# A two-helix minibinder on Peptidase M52

The surface this binder covers on Peptidase M52, from Mycobacteriaceae, consists mostly of helices and neighbouring loops, with leucines lying among polar and charged side chains. The 65-residue binder lays two helices across it.

Target sequence: MTGDALVIGIGNEYRSDDGVGLVIAAEVAKRQLPGVEVLSSSSDPGPILDAWTGSPLVIVVDAASGPGAVAGRIRRWNPGEIQQPTGVSSHSLGLPEIYALGQALGRIPERLTVILVEIEDVSHGVGLSTAVAAAVPPAVESVLAELQTVV

Starting binder: HHPMTLEEKLERIFMRNLRKYLRLYYRVKHNDDDGDDDEIEILEDRGDFLIKLFRFMLKVLREQQ

Folding the sequences together gives this model.
């Protein structure tokens, strides 16, 4: 593989822990990895589908919340290969729906991996809780490890 | 039985999200008028996504042909 990969951070930096995907994407972008493009986004179907169609590897980084979430816990999900992350309730609205739209339209990447950081605080504000901030380095390592499966 | 058309697939995706939005809307409305600000912001986020989803689907359906 020549290393054409896309990392998409999804979130909202003004909603406390819901900014975690954006923080992780920014950290990956600082590495300036050859053949890796980094995008920060909201959950908008058009831009995401346009960006990821035909990509050899897409890694989405996003927050997950809901009953049973443990702040800072990292989950991995592969919609094309593994359908059911046990005990995960995605906070990021629309990603499964955007993937379903992609399938219906033939607009999917060759590989898609979703890395979720479980969160607890979605109140209005800037900055990550201590537990979620501590998850950023290991989540970045998970992104880097996934990128090595292509390169 | 017949294979689903593109319109039927898009309709199912939209309706699923609309139902999720409405469930949250009625939960927020019935819980308390001084309700949880986090839930209100989540409801707004879902509404924004639903609007984006609808606009995207209209664009796709106009471009069909």
């Amino acid at each position: 593989m020549t290393g054409d990969a896309l990392v998409i951070g999804i979130g909202n930096e003004y909603r406390s822990d819901d900014g975690v995907g954006l923080v992780i994407a920014a950290e990956v972008a600082k590495r300036q990895l050859p053949g890796v493009e980094v995008l920060s986004s909201s959950s908008d179907p058009g831009p995401i589908l346009d960006a990821w169609t035909g990509s050899p590897l897409v890694i989405v980084v996003d927050a997950a919340s809901g009953p049973g979430a443990v702040a800072g816990r990292i989950r991995r999900w592969n919609p094309g290969e593994i359908q059911q992350p046990t005990g995960v309730s995605s906070h990021s609205l629309g990603l499964p729906e955007i993937y379903a739209l992609g399938q219906a339209l033939g607009r999917i990447p060759e590989r898609l991996t979703v890395i979720l950081v479980e969160i607890e605080d979605v109140s209005h504000g800037v900055g990550l809780s201590t537990a979620v901030a501590a998850a950023v380095p290991p989540a970045v390592e998970s992104v880097l490890a996934e990128l090595q499966t292509v390169v | 039985h017949h294979p689903m058309t593109l319109e039927e697939k898009l309709e199912r995706i939209f309706m699923r999200n609309l139902r999720k939005y409405l469930r949250l809307y009625y939960r927020v409305k019935h819980n308390d008028d001084d309700g949880d600000d986090d839930e209100i912001e989540i409801l707004e986020d879902r509404g924004d996504f639903l609007i984006k989803l609808f606009r995207f689907m209209l664009k796709v359906l106009r471009e069909q042909q």

Every structure and outcome here comes from computation, not experiment. Each round is compared with the working design, the best so far. Target residues are labelled as such; all others belong to the binder.

## Around target Leu101 and Leu105

Problem: In which direction does Arg16Val/Val60Ile move predicted binding?

Solution: Downward. Ile60 rests on target Leu105 just as valine did, but Val16 gives up the salt bridge to target Glu97, and Glu41 loses its hydrogen bond to target His124. The missing charge pair may be the cost.

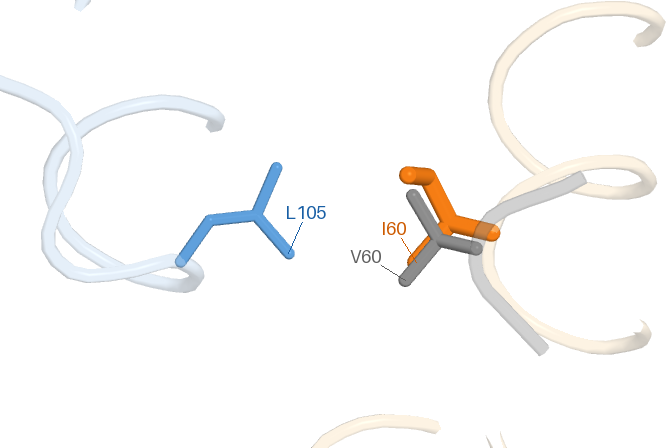
Val60Ile beside target Leu105, with the old side chain gray, the new one orange and target residues blue. Only one of the repeated predictions is pictured each time, with dashes for its possible hydrogen bonds; a bond that most other predictions lack is treated as absent in the text.

Problem: True or false: Asp38Asn/Leu53Met strengthens predicted binding.

Solution: True, and this becomes the working design. Met53 keeps leucine's contact with target Leu101 and also reaches target Glu97, perhaps because its flexible chain fits better. Residue 38 only grazes the target in either form.

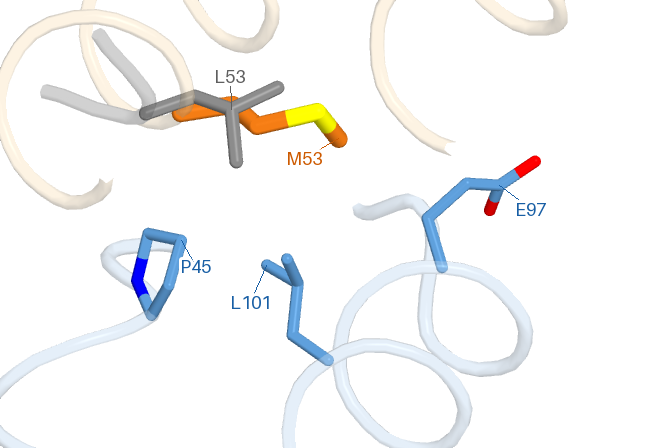
Leu53Met with target Pro45, Glu97 and Leu101.

## The loop at target Ser92 and Leu93

Problem: What binding outcome is expected from Ile42Leu/Arg46Asp?

Solution: Likely an improvement, so both swaps stay. Arg46 only brushed target Ser89, whereas Asp46 hydrogen-bonds to target Ser92 and the backbone of target Leu93. A short carboxylate plausibly suits this loop. Asn17, Lys20 and Phe49 also close on that leucine, while Leu42 makes no lasting contact.

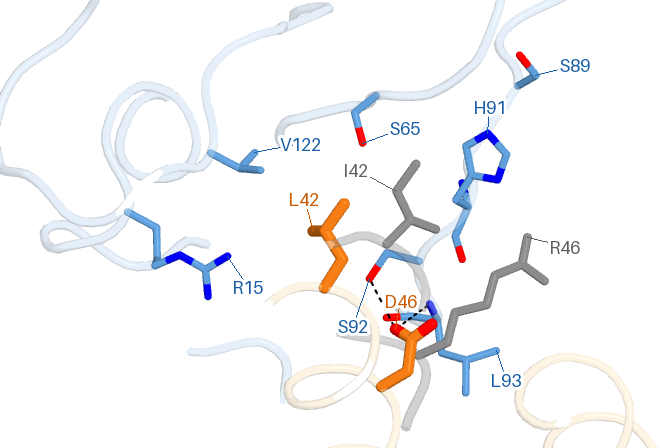
Ile42Leu/Arg46Asp near target Ser89, Ser92 and Leu93.

Problem: Is Leu42Tyr/Asp46Leu likely to gain or lose affinity?

Solution: It is predicted to lose affinity. Both new side chains touch target Leu93, but aspartate's hydrogen bonds vanish, as does the bridge from Lys20 to target Glu97. Added hydrophobic contact apparently does not replace them.

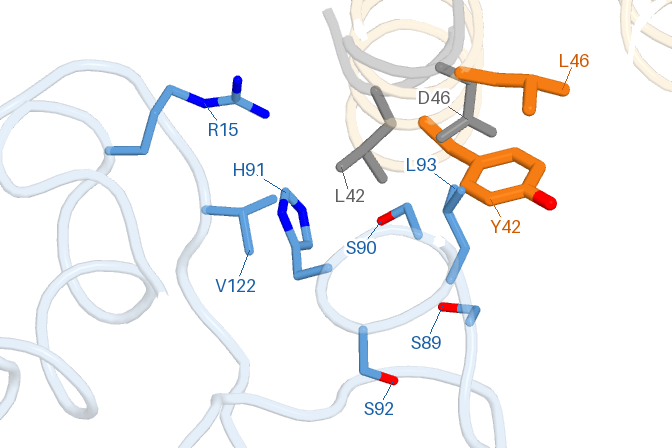
Leu42Tyr/Asp46Leu near target Ser92 and Leu93.

Problem: How does Lys20Trp/Asn38Tyr affect the computed favourability of binding?

Solution: It falls sharply, and the binder cannot be placed reliably. Lys20 lay against target Leu93 and paired with target Glu97, while Asn38 touched target Val122. Tryptophan cannot supply that charge, and either ring might crowd the interface.

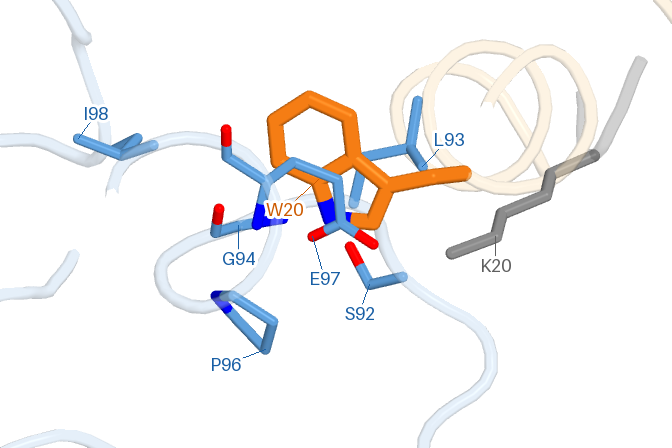
Lys20Trp, laid onto the earlier design's pose, near target Leu93 and Glu97.

## The central patch and its rim

Problem: Which way does predicted binding go with Phe49Lys/Phe56Arg?

Solution: Steeply down, leaving no trustworthy pose. Phe49 covered target Pro45, Leu93, Gly94, Glu97 and Ile98; Phe56 covered target Gly46, Leu49, Leu101 and Leu105. Burying two charges on this largely nonpolar surface is probably costly.

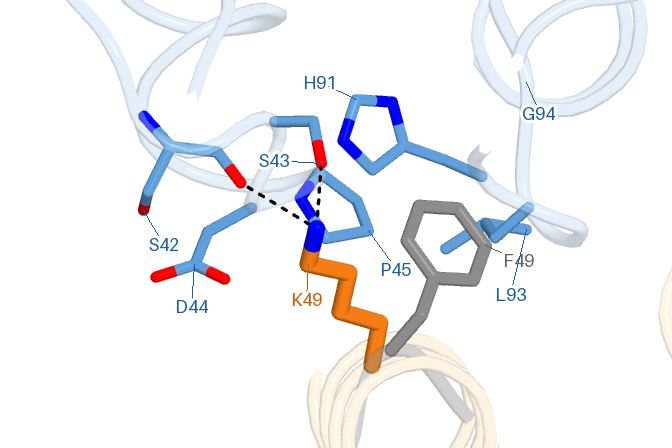
Phe49Lys near target Ser43, Pro45 and Leu93.

Problem: True or false: Leu6Tyr/Asp46Ile should tighten binding.

Solution: False; predicted binding is much weaker. Tyr6 reaches target Leu101 and Leu105, improving on leucine's glancing contact, but Ile46 cannot reproduce aspartate's hydrogen bonds. Asn17, Lys20 and Leu50 also leave target Leu93. Again, a hydrophobic residue at 46 accompanies a looser hold on the loop.

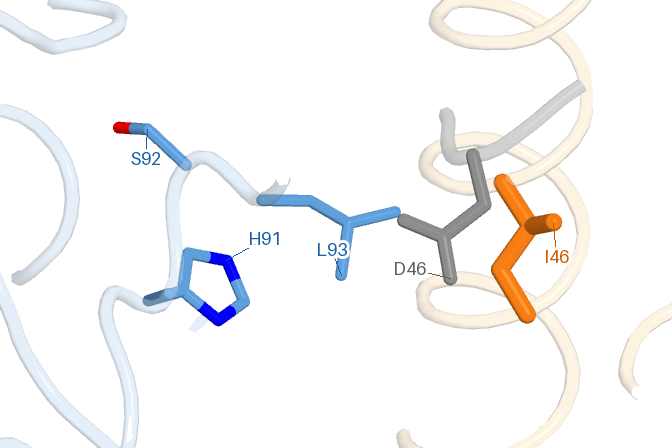
Asp46Ile beside target His91, Ser92 and Leu93.

Problem: How is Asp45Ser/Phe49Lys expected to compare with the working design?

Solution: Binding is likely impaired. Ser45 touches target Arg15 without aspartate's salt bridge. Lys49 meets target Ser43 and hydrogen-bonds to the backbone of target Leu93, but abandons most of phenylalanine's patch. One hydrogen bond seems poor compensation.

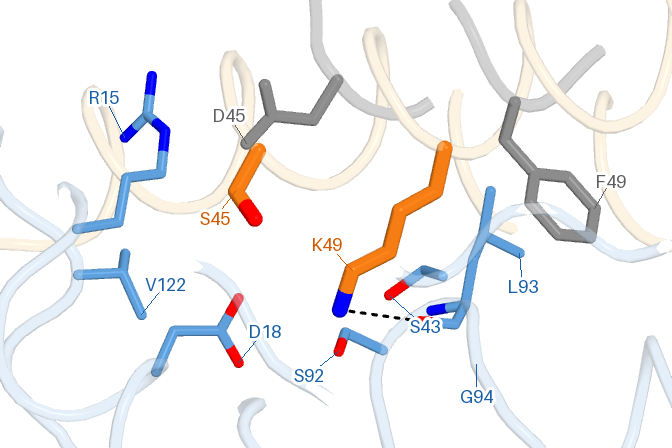
Asp45Ser/Phe49Lys near target Arg15, Ser43 and Leu93.

Problem: Would Lys9Leu/Leu50Phe gain or lose affinity?

Solution: A large loss is predicted, with no dependable placement. Lys9 only skimmed target Ala104, and Leu50 sat against target Leu93. A ring may be too bulky there, but these contacts do not settle the cause.

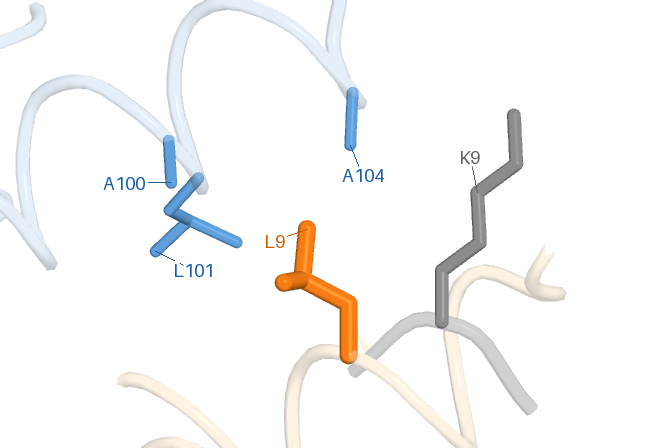
Lys9Leu near target Ala100, Leu101 and Ala104.

Problem: What does Lys20Arg/Met53Glu do to the modelled favourability of binding?

Solution: It drops greatly, and the pose becomes uncertain. Arg20 retains lysine's charge, though not its shape. Glu53 puts an acid where methionine touched target Pro45, Glu97 and Leu101, so charge repulsion and burial are both plausible penalties.

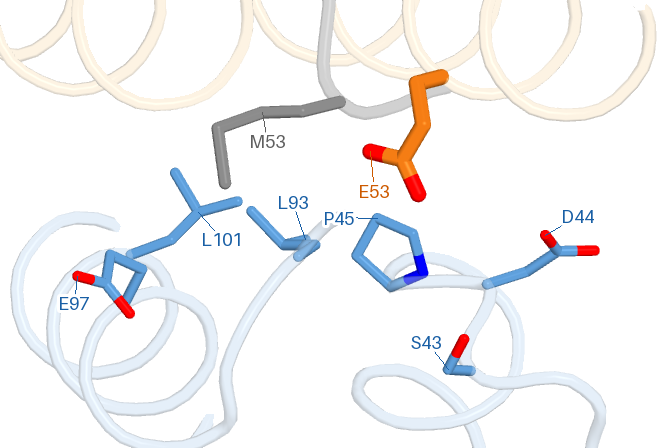
Met53Glu near target Pro45, Glu97 and Leu101.

Problem: In which direction does Ile13Glu/Leu42Tyr shift computed binding?

Solution: Far downward, without a credible pose. Ile13 leaned on target Leu101, an unlikely partner for a carboxylate. Leu42 had no regular partner, but tyrosine there has now appeared in two losses and may contribute.

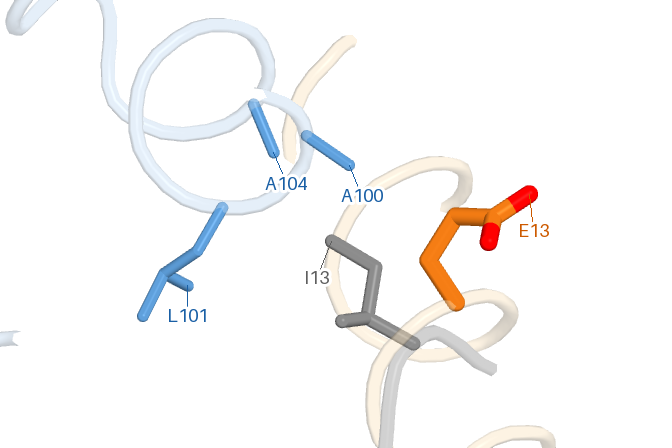
Ile13Glu, laid onto the earlier design's pose, near target Ala100, Leu101 and Ala104.

Problem: True or false: Phe49Asn/Glu63Arg improves predicted binding.

Solution: False; it weakens. Of phenylalanine's partners, Asn49 keeps only target Leu93, suggesting it is too small and polar for the site. Reversing the charge at 63 also removes a salt bridge to target Arg107.

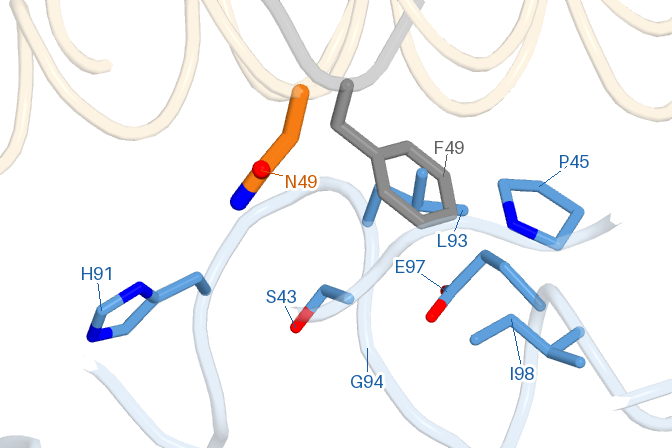
Phe49Asn near target Pro45, Leu93 and Ile98.

Problem: What is the expected outcome of Arg27Thr/Met53Tyr?

Solution: Binding is likely much impaired. Tyr53 keeps methionine's partners and adds a hydrogen bond to the backbone of target Glu97, while residue 27 stays clear of the target. Ile13 does slip off target Leu101, but the contacts hardly explain so large a decline.

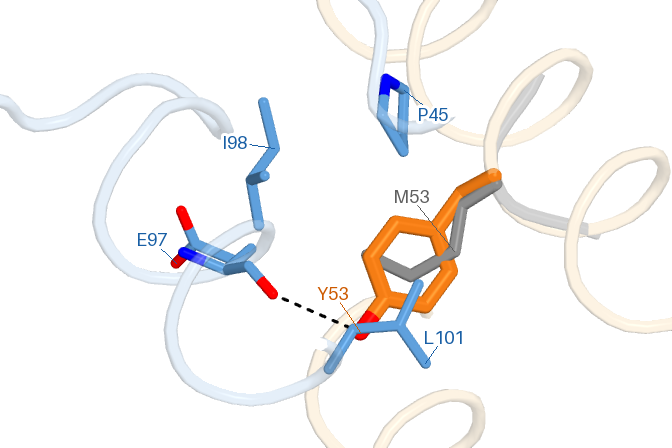
Met53Tyr with target Pro45, Glu97, Ile98 and Leu101.

Problem: Should Ile13Phe/Asn17Asp gain or lose affinity?

Solution: It is predicted to lose heavily, and no convincing pose emerges. Phe13 adds bulk where isoleucine met target Leu101. Asn17 touched target Leu93 and Glu97, so aspartate there may be repelled by the glutamate.

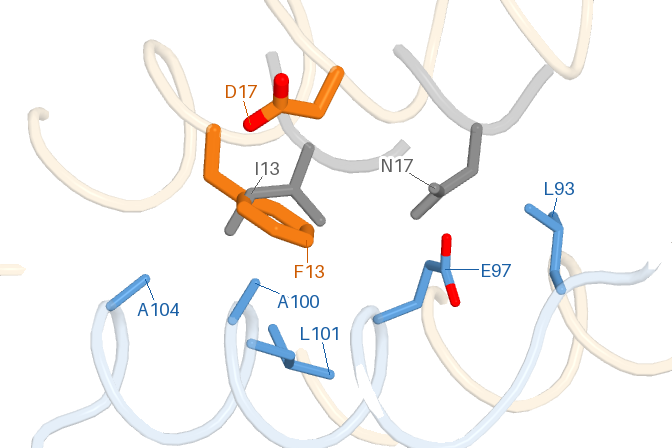
Ile13Phe/Asn17Asp near target Leu93, Glu97 and Leu101.

## From target Leu49 across to Arg15

Problem: How does computed binding favourability respond to Asp45Pro/Phe56Gln?

Solution: It plunges, and the binder's position is unresolved. Proline removes the bridge to target Arg15 and may distort the second helix. Glutamine puts a polar group where phenylalanine covered the target's leucines.

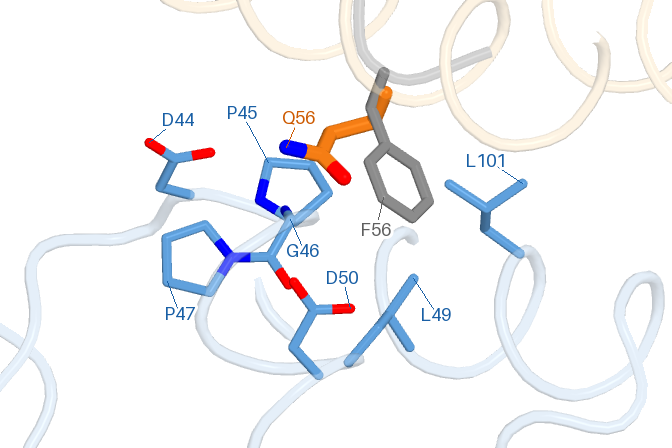
Phe56Gln, laid onto the earlier design's pose, near target Gly46, Leu49 and Leu101.

Problem: Which way does Phe49Arg/Phe56His take predicted binding?

Solution: Strongly downward. Arg49 touches only target Ser43 and Leu93, and His56 only target Gly46. A new bridge from Lys52 to target Asp44 evidently cannot offset the lost nonpolar packing and the broken bridge from Asp45 to target Arg15.

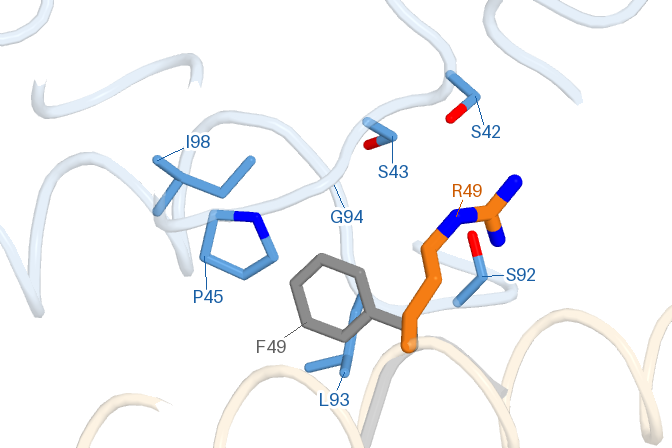
Phe49Arg near target Ser43, Pro45 and Leu93.

Problem: True or false: Asn17Ala/Asp45Arg strengthens predicted binding.

Solution: True, and both swaps enter the working design. Asp45 paired with target Arg15. The longer Arg45 lies along target Arg15 and Val122, bridges to target Asp18 and hydrogen-bonds to target Ser65. Ala17 largely withdraws from target Leu93 and Glu97, and Asp46 loses its backbone hydrogen bond. Arginine's wider network is a plausible source of the gain, though neither swap is tested alone.

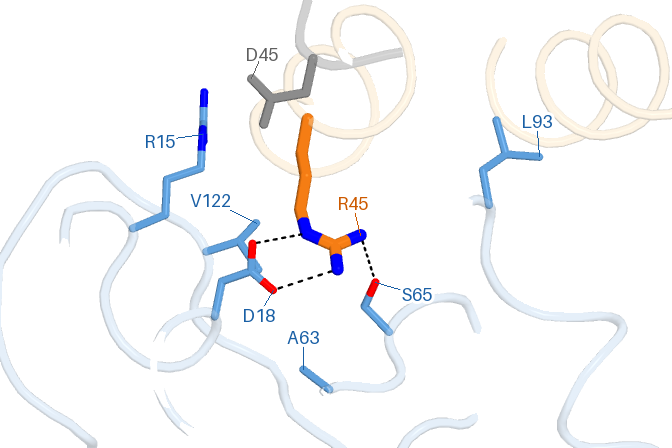
Asp45Arg with target Arg15, Asp18, Ser65 and Val122.

## The whole interface

The best design carries Asn17Ala/Asp38Asn/Ile42Leu/Asp45Arg/Arg46Asp/Leu53Met. Its predicted binding is far better than the start's, and its interface is modelled with confidence.

Final binder: HHPMTLEEKLERIFMRALRKYLRLYYRVKHNDDDGDDNEIELLERDGDFLIKMFRFMLKVLREQQ

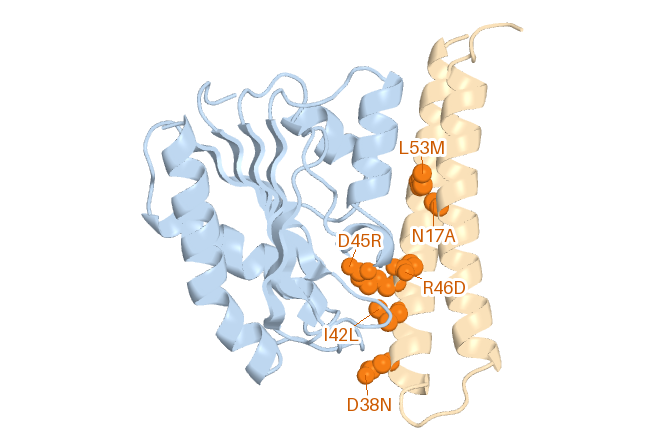
The whole final complex, with the target pale blue, the binder pale orange and side chains that differ from the start as orange spheres.

Because the swaps come in pairs, single-position lessons are inferences. The predictions favor a nonpolar centre: phenylalanine at 49 over target Leu93 and Ile98, phenylalanine at 56 over target Leu49, Leu101 and Leu105, and flexible methionine at 53. Ile13 and Leu50 flank it with aliphatic side chains.

Around that centre, they favor matched polar groups: Lys20 against target Glu97, Arg45 reaching target Asp18 and Ser65, and Glu41 and Glu44 pairing with target Arg15. Aspartate is preferred at 46, although its hydrogen bonds to the loop do not persist in the final model.

They disfavor polar or charged replacements at 49 and 56, acids at 13, 17 and 53, leucine or isoleucine at 46, proline at 45, and bulky rings at 13, 20, 50 and 53.